# Designing a three-helix minibinder against a pterin dehydratase

The target is 4a-hydroxytetrahydrobiopterin dehydratase from the goatgrass *Aegilops tauschii* subsp. *strangulata*, possibly one domain of it. The enzyme helps recycle the pterin cofactor used by aromatic amino acid hydroxylases. Every structure and every binding outcome described here was computed from predicted models; none was measured at the bench.

Target sequence: MSEDSAKTLLEHVTGWEVKNEGDILKLHMAWKVKNFVKGLEFFQLVAAVAEEEGHHPDLHLVGRNNVKIDVWTHSVLRCLMPVI

Starting design: DEEEEEEEEDEDEIDELVEAFLAAAIAINDIFILRALYFMARIAIRILEIMLKVFQPSDAERRRIRKSIRLLKRISRKLEEIIREIERRREEHQ

Predicted complex (target, then binder):
């Protein structure tokens, strides 16, 4: 139920989707940008956010102008594995 | 005008999505999951704001990004409220 609710919500958040990869809940972002330099500028600012939050997302600049980000947290791993 | 009508329709849609999310979040009643969702919402908001600053999106893209930010900010506030309420109840239930 919570996964379905998150997926329904994120269908209305442009550029983002929820992925389940094993026991890891991830936010995935993909966006086509106008040029390579703007993609790099974007990642510099995302890196600043990552330092402030203490987490480092996976960043991909694919081809000339496709930026991709995966965001996840170790806290979700602990929450998803409270077996018994 | 047309943009005001679209914003009003967006707010109605946002209200519906927030209400559905709120019900699901209360049903989860698991502070670790709710904190993870809160964190993810905060990160998504910040990244979307950077997109507005850096990518110079079209008017249509900008509107969709701003709508997404409004939705996530509402969700983030609701998550914070639910988390604080769970913490308060656990403190009183000692």
């Amino acid at each position: 139920m919570s996964e379905d609710s998150a997926k329904t919500l994120l269908e209305h958040v442009t550029g983002w989707e929820v992925k389940n990869e094993g026991d890891i809940l991830k936010l995935h972002m993909a966006w086509k940008v106008k040029n390579f330099v703007k993609g790099l500028e974007f990642f510099q600012l995302v890196a600043a956010v990552a330092e402030e939050e203490g987490h480092h997302p996976d960043l991909h600049l694919v081809g000339r102008n496709n930026v991709k980000i995966d965001v996840w947290t170790h806290s979700v791993l602990r929450c998803l594995m409270p077996v018994i | 005008d047309e943009e005001e009508e679209e914003e009003e329709e967006d707010e109605d849609e946002i209200d519906e999505l927030v209400e559905a999310f709120l019900a699901a979040a209360i049903a989860i009643n698991d502070i670790f999951i709710l904190r993870a969702l809160y964190f993810m919402a905060r990160i998504a908001i910040r990244i979307l704001e950077i997109m507005l600053k850096v990518f110079q999106p079209s008017d249509a893209e900008r509107r969709r990004i701003r709508k997404s930010i409004r939705l996530l900010k509402r969700i983030s506030r609701k998550l914070e409220e639910i988390i604080r309420e769970i913490e308060r109840r656990r403190e009183e239930h000692q």

## How the starting design sits

The binder is a 94-residue bundle of three helices, and its second helix supplies most of the modelled interface. Binder Ile47, Ile50 and Met51 lay on a greasy surface that included target Trp16, Met29, Trp31, Phe42, Leu45, Val46 and Ile69. Beside it was an acidic patch: binder Arg42 formed a salt bridge with target Glu53, and binder Arg46 with both Glu52 and Glu53.

The other helices held the edges. On helix 1, binder Glu13 hydrogen-bonded to target His12 and Leu17 packed against the same residue. On helix 3, Ser68 hydrogen-bonded to the target backbone at His12 and Thr14, while Leu71, Leu72 and Ile75 covered Leu9 and Val13. This design was the first baseline.

## The acidic patch and the Trp31 edge

The first mutant combined Glu13Asp on helix 1 with Arg46Ile on helix 2. Glu13 had held target His12 by a hydrogen bond; Arg46 had packed on Val49 and bridged Glu52 and Glu53. The mutant was predicted to bind worse, and the baseline stood. The model gave no trustworthy placement, so new contacts can't be read. A likely factor is that isoleucine has no charge to offer two glutamates, though the shortened acid may have contributed.

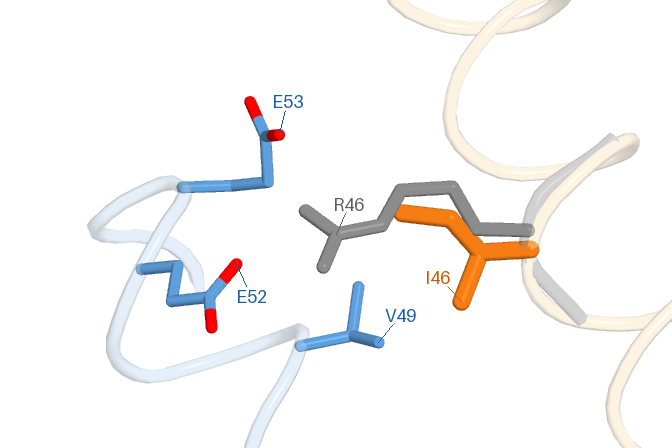
Close-up of Arg46Ile laid onto the earlier design's pose, with the old side chain gray, the new one orange and the target's Val49, Glu52 and Glu53 blue. These views use one predicted model apiece and draw its polar contacts as dashes; the description keeps to bonds found in a majority of the models.

Next came Lys53Phe near the end of helix 2, where the lysine had no steady target contact, with Glu61Arg on helix 3, where the glutamate had packed on target Trp31. By the model, this mutant was about as likely to bind as the baseline, which was kept. Phe53 reached target Leu45 and Arg61 still covered Trp31, but Phe55 let go of Val67 and Ser68 lost its hydrogen bond to the His12 backbone. Gains and losses may simply have offset each other.

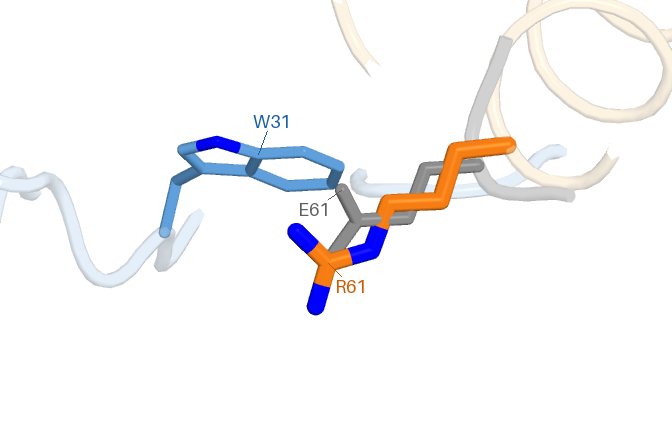
Close-up of Glu61Arg beside the target's Trp31.

Arg46 changed again in the mutant Arg46Trp, Ser68Leu. The arginine still had its salt bridges to target Glu52 and Glu53, and Ser68 its hydrogen bonds to the backbone of His12 and Thr14. The mutant was less likely to bind, by the model, and was set aside. Again no reliable pose emerged. Both mutations replaced a polar partner with a greasy side chain, which probably hurt, but the pair can't be separated.

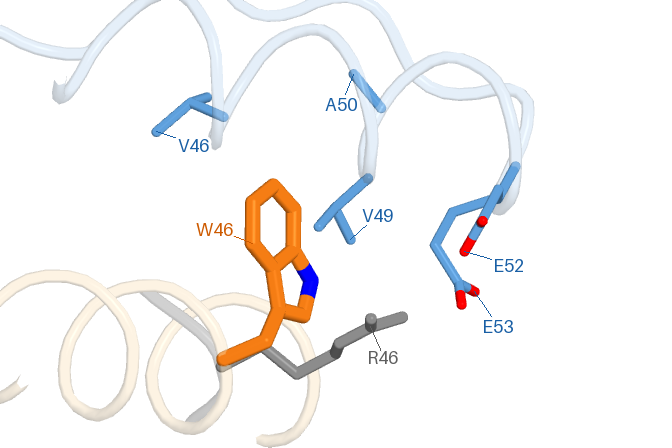
Close-up of Arg46Trp, with the target's Val46, Val49, Ala50, Glu52 and Glu53.

A single mutation followed in the loop between helices 2 and 3: Pro57Met, at a position with no steady target contact. This mutant was predicted to bind better, and Met57 was carried into the baseline. The methionine packed on target Trp31, and Met40 gained contact with Val71. Ile65 lost its packing on Thr14 and Ser68 its bond to the His12 backbone, so the improvement was not free of cost. A flexible, greasy side chain meeting an exposed tryptophan is the probable benefit.

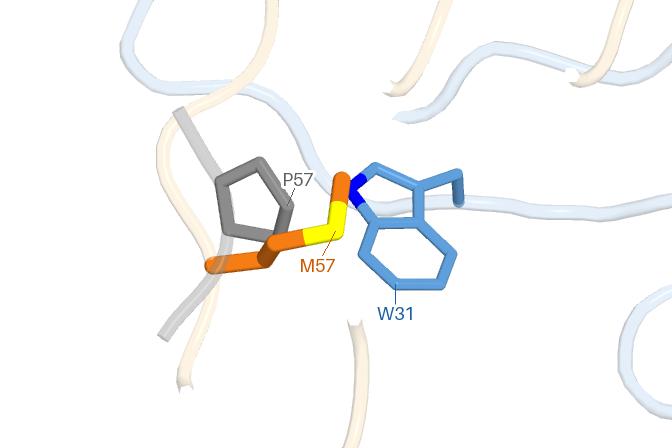
Close-up of Pro57Met beside the target's Trp31.

## The greasy core under helix 2

The next mutant paired Leu17Tyr on helix 1 with Ile47Leu in mid-helix 2. Leu17 had packed on target Leu9 and His12, and Ile47 on Trp16, Phe42, Val46 and Ile69. It was less likely to bind than the baseline, by the model, and neither mutation was kept. Tyr17 added a hydrogen bond to His12 but gave up Leu9, while Leu47 no longer touched Phe42. The lost greasy contacts may outweigh the new polar one; which mutation mattered more is unknown.

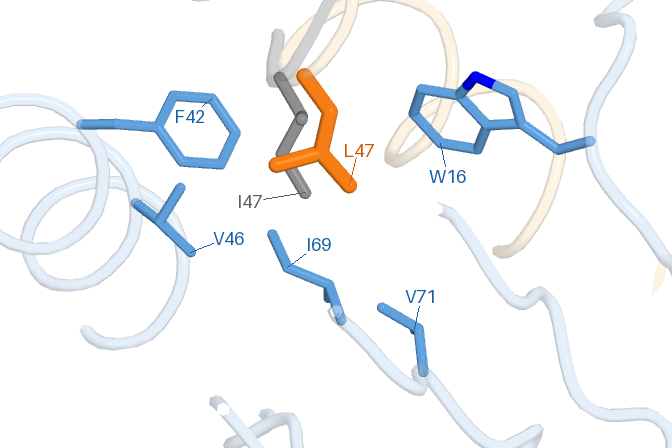
Close-up of Ile47Leu, with the target's Trp16, Phe42, Val46, Ile69 and Val71.

Two neighbors on helix 2 then changed together: Ile43Lys and Ala44Thr. Ile43 had packed on target Glu53, His55 and Val71, and Ala44 on Trp16. The model predicted worse binding, so both reverted. Lys43 kept only His55, and the nearby salt bridge from Arg42 to Glu53 disappeared. Thr44 did hydrogen-bond to Trp16 and also touched Leu27. A charged lysine is probably a poor stand-in for isoleucine beside Val71, though threonine's share is unclear.

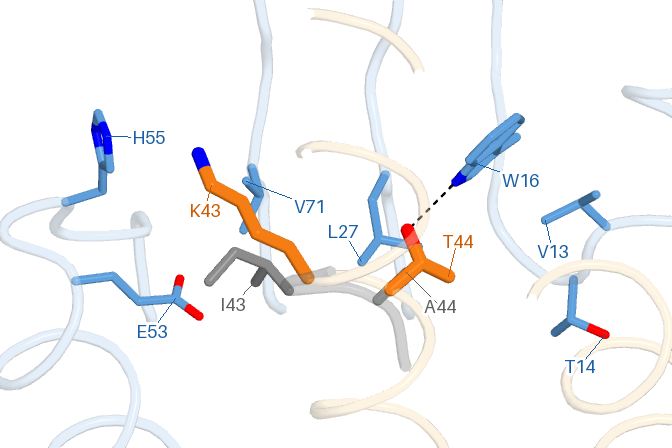
Close-up of Ile43Lys and Ala44Thr, with the target's Val13, Thr14, Trp16, Leu27, Glu53, His55 and Val71.

Ile50Arg was tried alone. Ile50 lay one helical turn past Arg46 and had packed on target Phe42, Leu45 and Val46. The mutant was predicted to bind far worse, and isoleucine stayed in the baseline. No dependable pose was found. The plausible reason is that a charged side chain was forced against an entirely greasy patch, with no other mutation to share the blame.

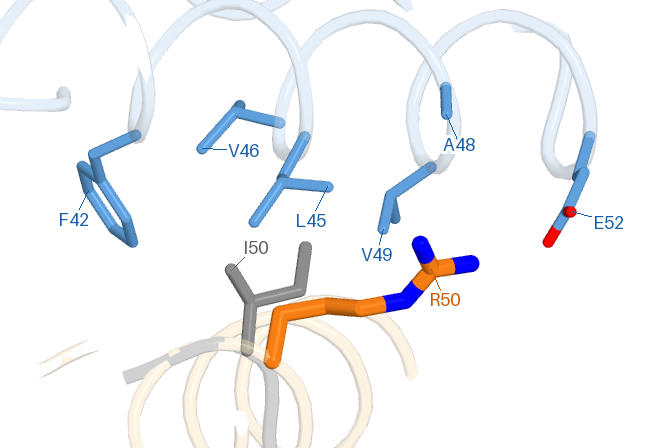
Close-up of Ile50Arg, with the target's Phe42, Leu45, Val46, Ala48, Val49 and Glu52.

The same position returned in the mutant Phe39Ser, Ile50Leu. Phe39, near the start of helix 2, had no steady target contact at this stage, while Ile50 still covered Phe42, Leu45 and Val46. This mutant was more likely to bind, by the model, and both mutations joined the baseline. Ser39 hydrogen-bonded to target His55; Leu50 exchanged Phe42 for Val49 and kept Leu45 and Val46. A polar partner for His55 and a retained greasy one at 50 both make sense, but their shares are unknown.

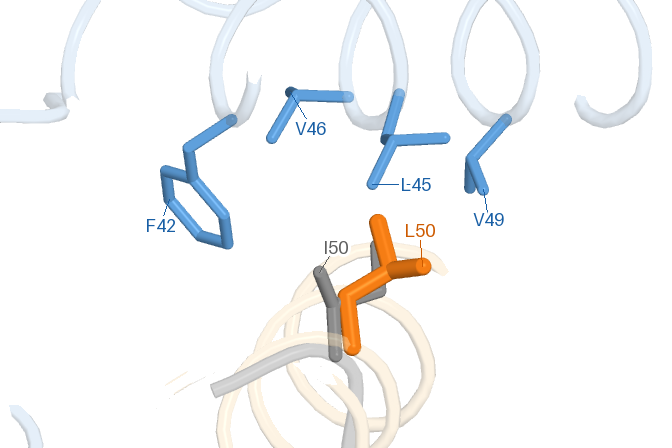
Close-up of Ile50Leu, with the target's Phe42, Leu45, Val46 and Val49.

## Along helix 2, from Ala36 to Val54

Arg46Asn came with Ser68Glu. In the updated baseline, Arg46 packed on target Val49 and Glu53 and bridged both glutamates, while Ser68 hydrogen-bonded to the Thr14 backbone. The mutant was predicted to bind worse and was not adopted. Asn46 managed a hydrogen bond to Glu53 and still touched Val49, but the salt bridges were gone; Glu68 bonded to and packed on Thr14. Neutral asparagine cannot replace arginine's charge, which probably counted, although Glu68 may also have done harm.

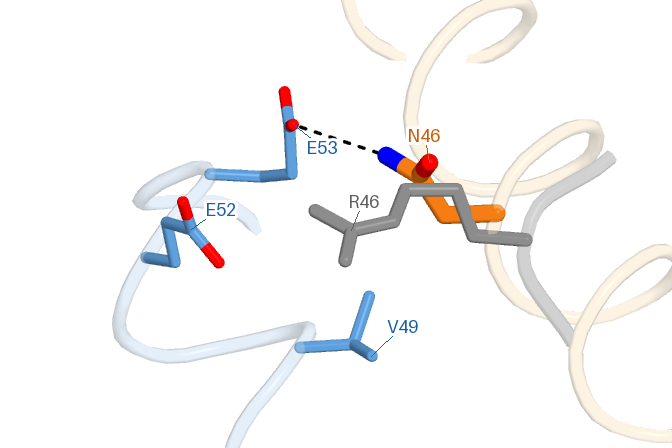
Close-up of Arg46Asn, with the target's Val49, Glu52 and Glu53.

The next mutant changed both ends of helix 2: Ala36Asn, where alanine had packed on target Thr73, and Val54Met, where valine had packed on Phe42. It was predicted to bind about as well as the baseline, which went forward unaltered. Asn36 kept Thr73, and Met54 spread over Glu41, Phe42 and Leu45. Leu50 and Ile43 both let go of Val49, which may have cancelled the longer side chain's gain.

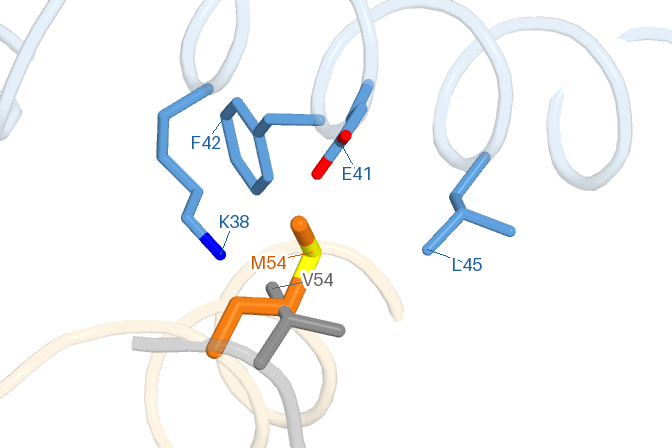
Close-up of Val54Met, with the target's Lys38, Glu41, Phe42 and Leu45.

Positions 43 and 44 then changed together again, as Ile43Leu and Ala44Val. Ile43 had packed on target Val49, Glu53, His55 and Val71, and Ala44 on Trp16. The mutant was predicted to bind better, and both mutations entered the baseline. Leu43 covered His55, Pro57 and Val71; Val44 stayed on Trp16. Ser68 regained its bond to the His12 backbone, while Met57 lost its packing on Trp31. Both positions stayed greasy, and valine offers Trp16 more surface than alanine, a probable but unisolated benefit.

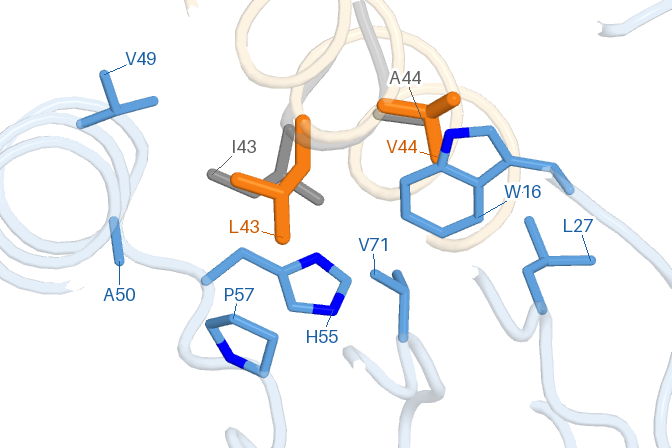
Close-up of Ile43Leu and Ala44Val, with the target's Trp16, Leu27, Val49, Ala50, His55, Pro57 and Val71.

## The flanking helices and the Trp16 face

Ala20Pro on helix 1, where alanine had no steady contact, was paired with Leu72Thr on helix 3, where leucine had packed on target Val13. The mutant was about as likely to bind, by the model, and the baseline was retained. Pro20 only grazed Ser5, and Thr72 made just a light contact with Val13. Leu48 moved from Trp16 to Val13, which may have covered for the smaller, more polar threonine.

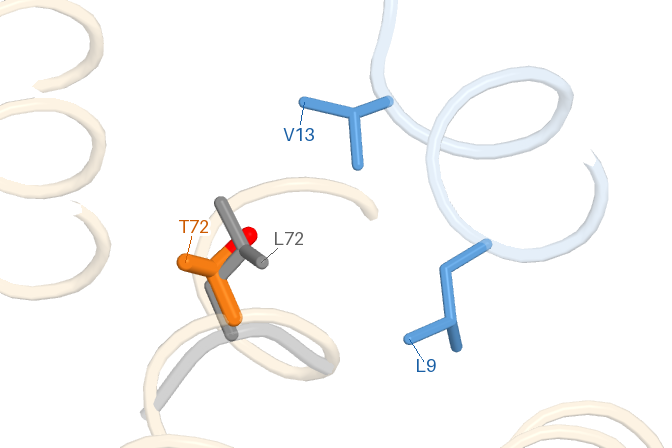
Close-up of Leu72Thr, with the target's Leu9 and Val13.

Met40Ala and Val54Met were tested together on helix 2. Met40 had packed on target Leu27, His55 and Val71, while Val54 made only light contact with Phe42 and Leu45. The mutant was predicted to bind worse, and Met40 and Val54 remained. Met54 gripped Glu41, Phe42 and Leu45, but Ala40 merely brushed Leu27 and His55, and Leu48 came away from Trp16. Alanine is probably too small to fill methionine's place.

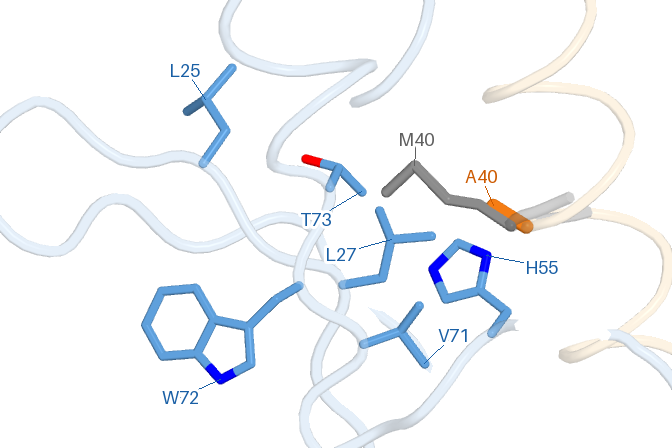
Close-up of Met40Ala, with the target's Leu25, Leu27, His55, Val71, Trp72 and Thr73.

In the mutant Ile47Phe, Leu50Ile, position 47 gained an aromatic ring and position 50 returned to its original residue. Ile47 had packed on target Trp16, Val46 and Ile69; Leu50 had covered Phe42, Leu45, Val46 and Val49. By the model, it was less likely to bind, so the baseline was unchanged. Phe47 kept its partners and added Val49 and Pro57, whereas Ile50 lost Val49. The contacts at 47 don't explain the decline, and neither mutation can be singled out.

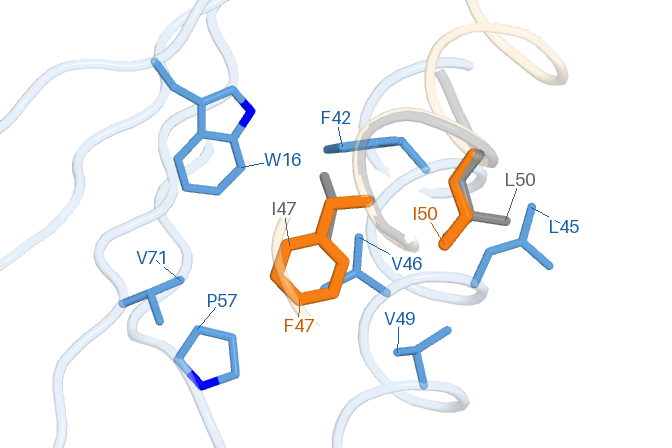
Close-up of Ile47Phe and Leu50Ile, with the target's Trp16, Phe42, Leu45, Val46, Val49, Pro57 and Val71.

Ile28Ala, alone, lay toward the end of helix 1, where isoleucine had no steady target contact. Even so, this mutant was predicted to bind worse, and Ile28 was kept. Ala28 touched nothing either. Glu13 lost its hydrogen bond to His12, while Ile14, Leu17 and Phe21 picked up new packing. These shifts don't clearly account for the result.

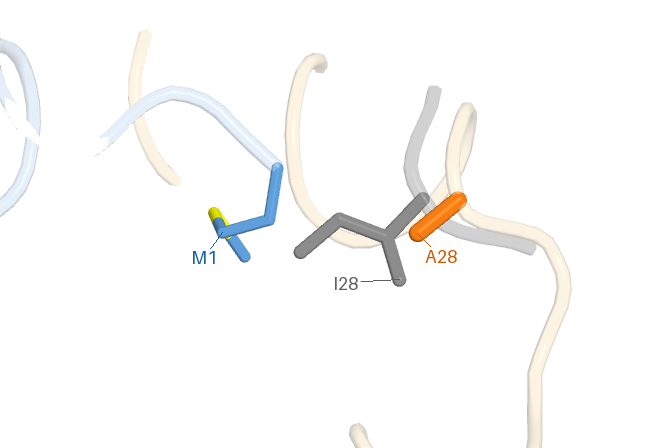
Close-up of Ile28Ala near the target's Met1.

Leu48Asn was also a lone mutation, on helix 2, where leucine had packed on target Trp16. The mutant was less likely to bind, by the model, and leucine held its place. Asn48 hydrogen-bonded to Trp16, and Met57 packed on Trp31 again, but Ile65 lost Thr14 and Ser68 its bond to the His12 backbone. Polar asparagine probably gives the tryptophan less greasy cover than leucine.

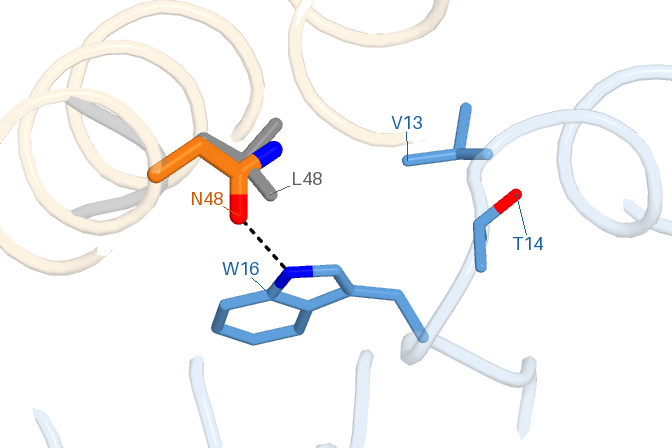
Close-up of Leu48Asn, with the target's Val13, Thr14 and Trp16.

Helix 1 changed twice in the mutant Leu17Tyr, Phe21Leu. Leu17 had packed on target His12 and Phe21 on Leu9. The prediction was much worse binding, and both original residues stayed. Tyr17 still packed on His12 and Leu21 reached Thr8 as well as Leu9, yet Glu13 lost its hydrogen bond to His12 and Leu71 its packing on Leu9. The direct contacts survived, so the size of the drop remains largely unexplained.

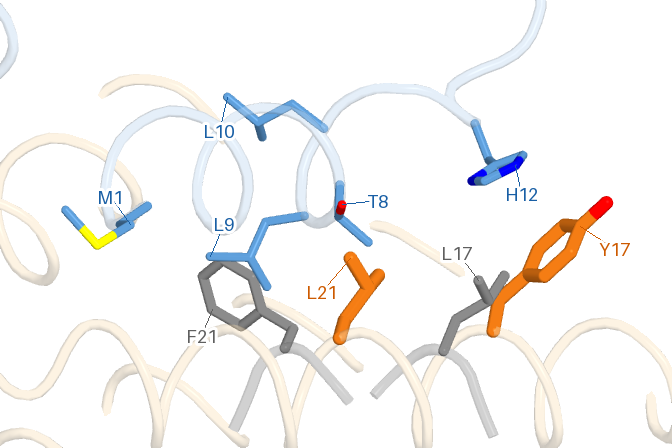
Close-up of Leu17Tyr and Phe21Leu, with the target's Met1, Thr8, Leu9, Leu10 and His12.

Met40Gln was joined by Glu61Ser on helix 3. Met40 had packed on target Leu27, His55 and Val71, and Glu61 on Trp31. This mutant, too, was predicted to bind far worse and was dropped. Gln40 touched the same residues as methionine, but Ser61 no longer reached Trp31, and Leu48 lost Trp16. A polar glutamine among greasy neighbors and a serine too short for Trp31 are both plausible causes.

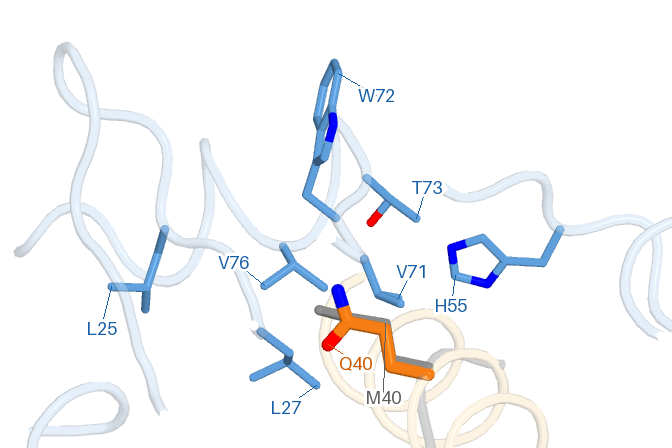
Close-up of Met40Gln, with the target's Leu25, Leu27, His55, Val71, Trp72, Thr73 and Val76.

## The final design

The overall best was therefore the baseline carrying Phe39Ser, Ile43Leu, Ala44Val, Ile50Leu and Pro57Met. It was predicted to bind far better than the starting design, with a confidently modelled interface.

Final design: DEEEEEEEEDEDEIDELVEAFLAAAIAINDIFILRALYSMARLVIRILELMLKVFQMSDAERRRIRKSIRLLKRISRKLEEIIREIERRREEHQ

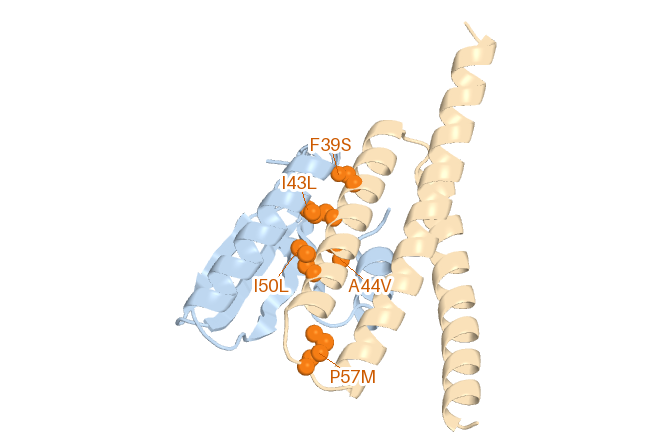
The whole final complex, with the target pale blue, the binder pale orange and the side chains that differ from the start shown as orange spheres.

## What this target wants from a binder

The predictions favor a greasy helix 2 with charge only where the target is acidic. Position 50 needs a greasy side chain against target Leu45 and Val46: arginine alone was predicted to be very damaging, while leucine appeared in an improved pair. Leucine at 48 suits Trp16 better than asparagine, also on the evidence of a single mutation. Leucine at 43 and valine at 44 did well together, while lysine and threonine there did not. Methionine at 40 looks worth keeping, since both replacements came with predicted losses, though never alone.

Arginine at 46 is the likely match for Glu52 and Glu53. Isoleucine, tryptophan and asparagine all accompanied weaker predictions, each alongside a second mutation. Serine at 39 offers His55 a polar partner, with its own contribution unproven. Methionine at 57 helped by itself, but its contact with Trp31 was absent from the final model, so that contact may not be the whole story.

At the edges, the predictions favor keeping Leu17 and Ser68, with the same caution about paired mutations, and Ile28, whose role the contacts leave open. Positions 20, 36, 53 and 72 appear more forgiving. The main things to avoid are a charge buried in the greasy surface, the loss of positive charge beside the glutamates, and the assumption that one new hydrogen bond will repay lost greasy cover.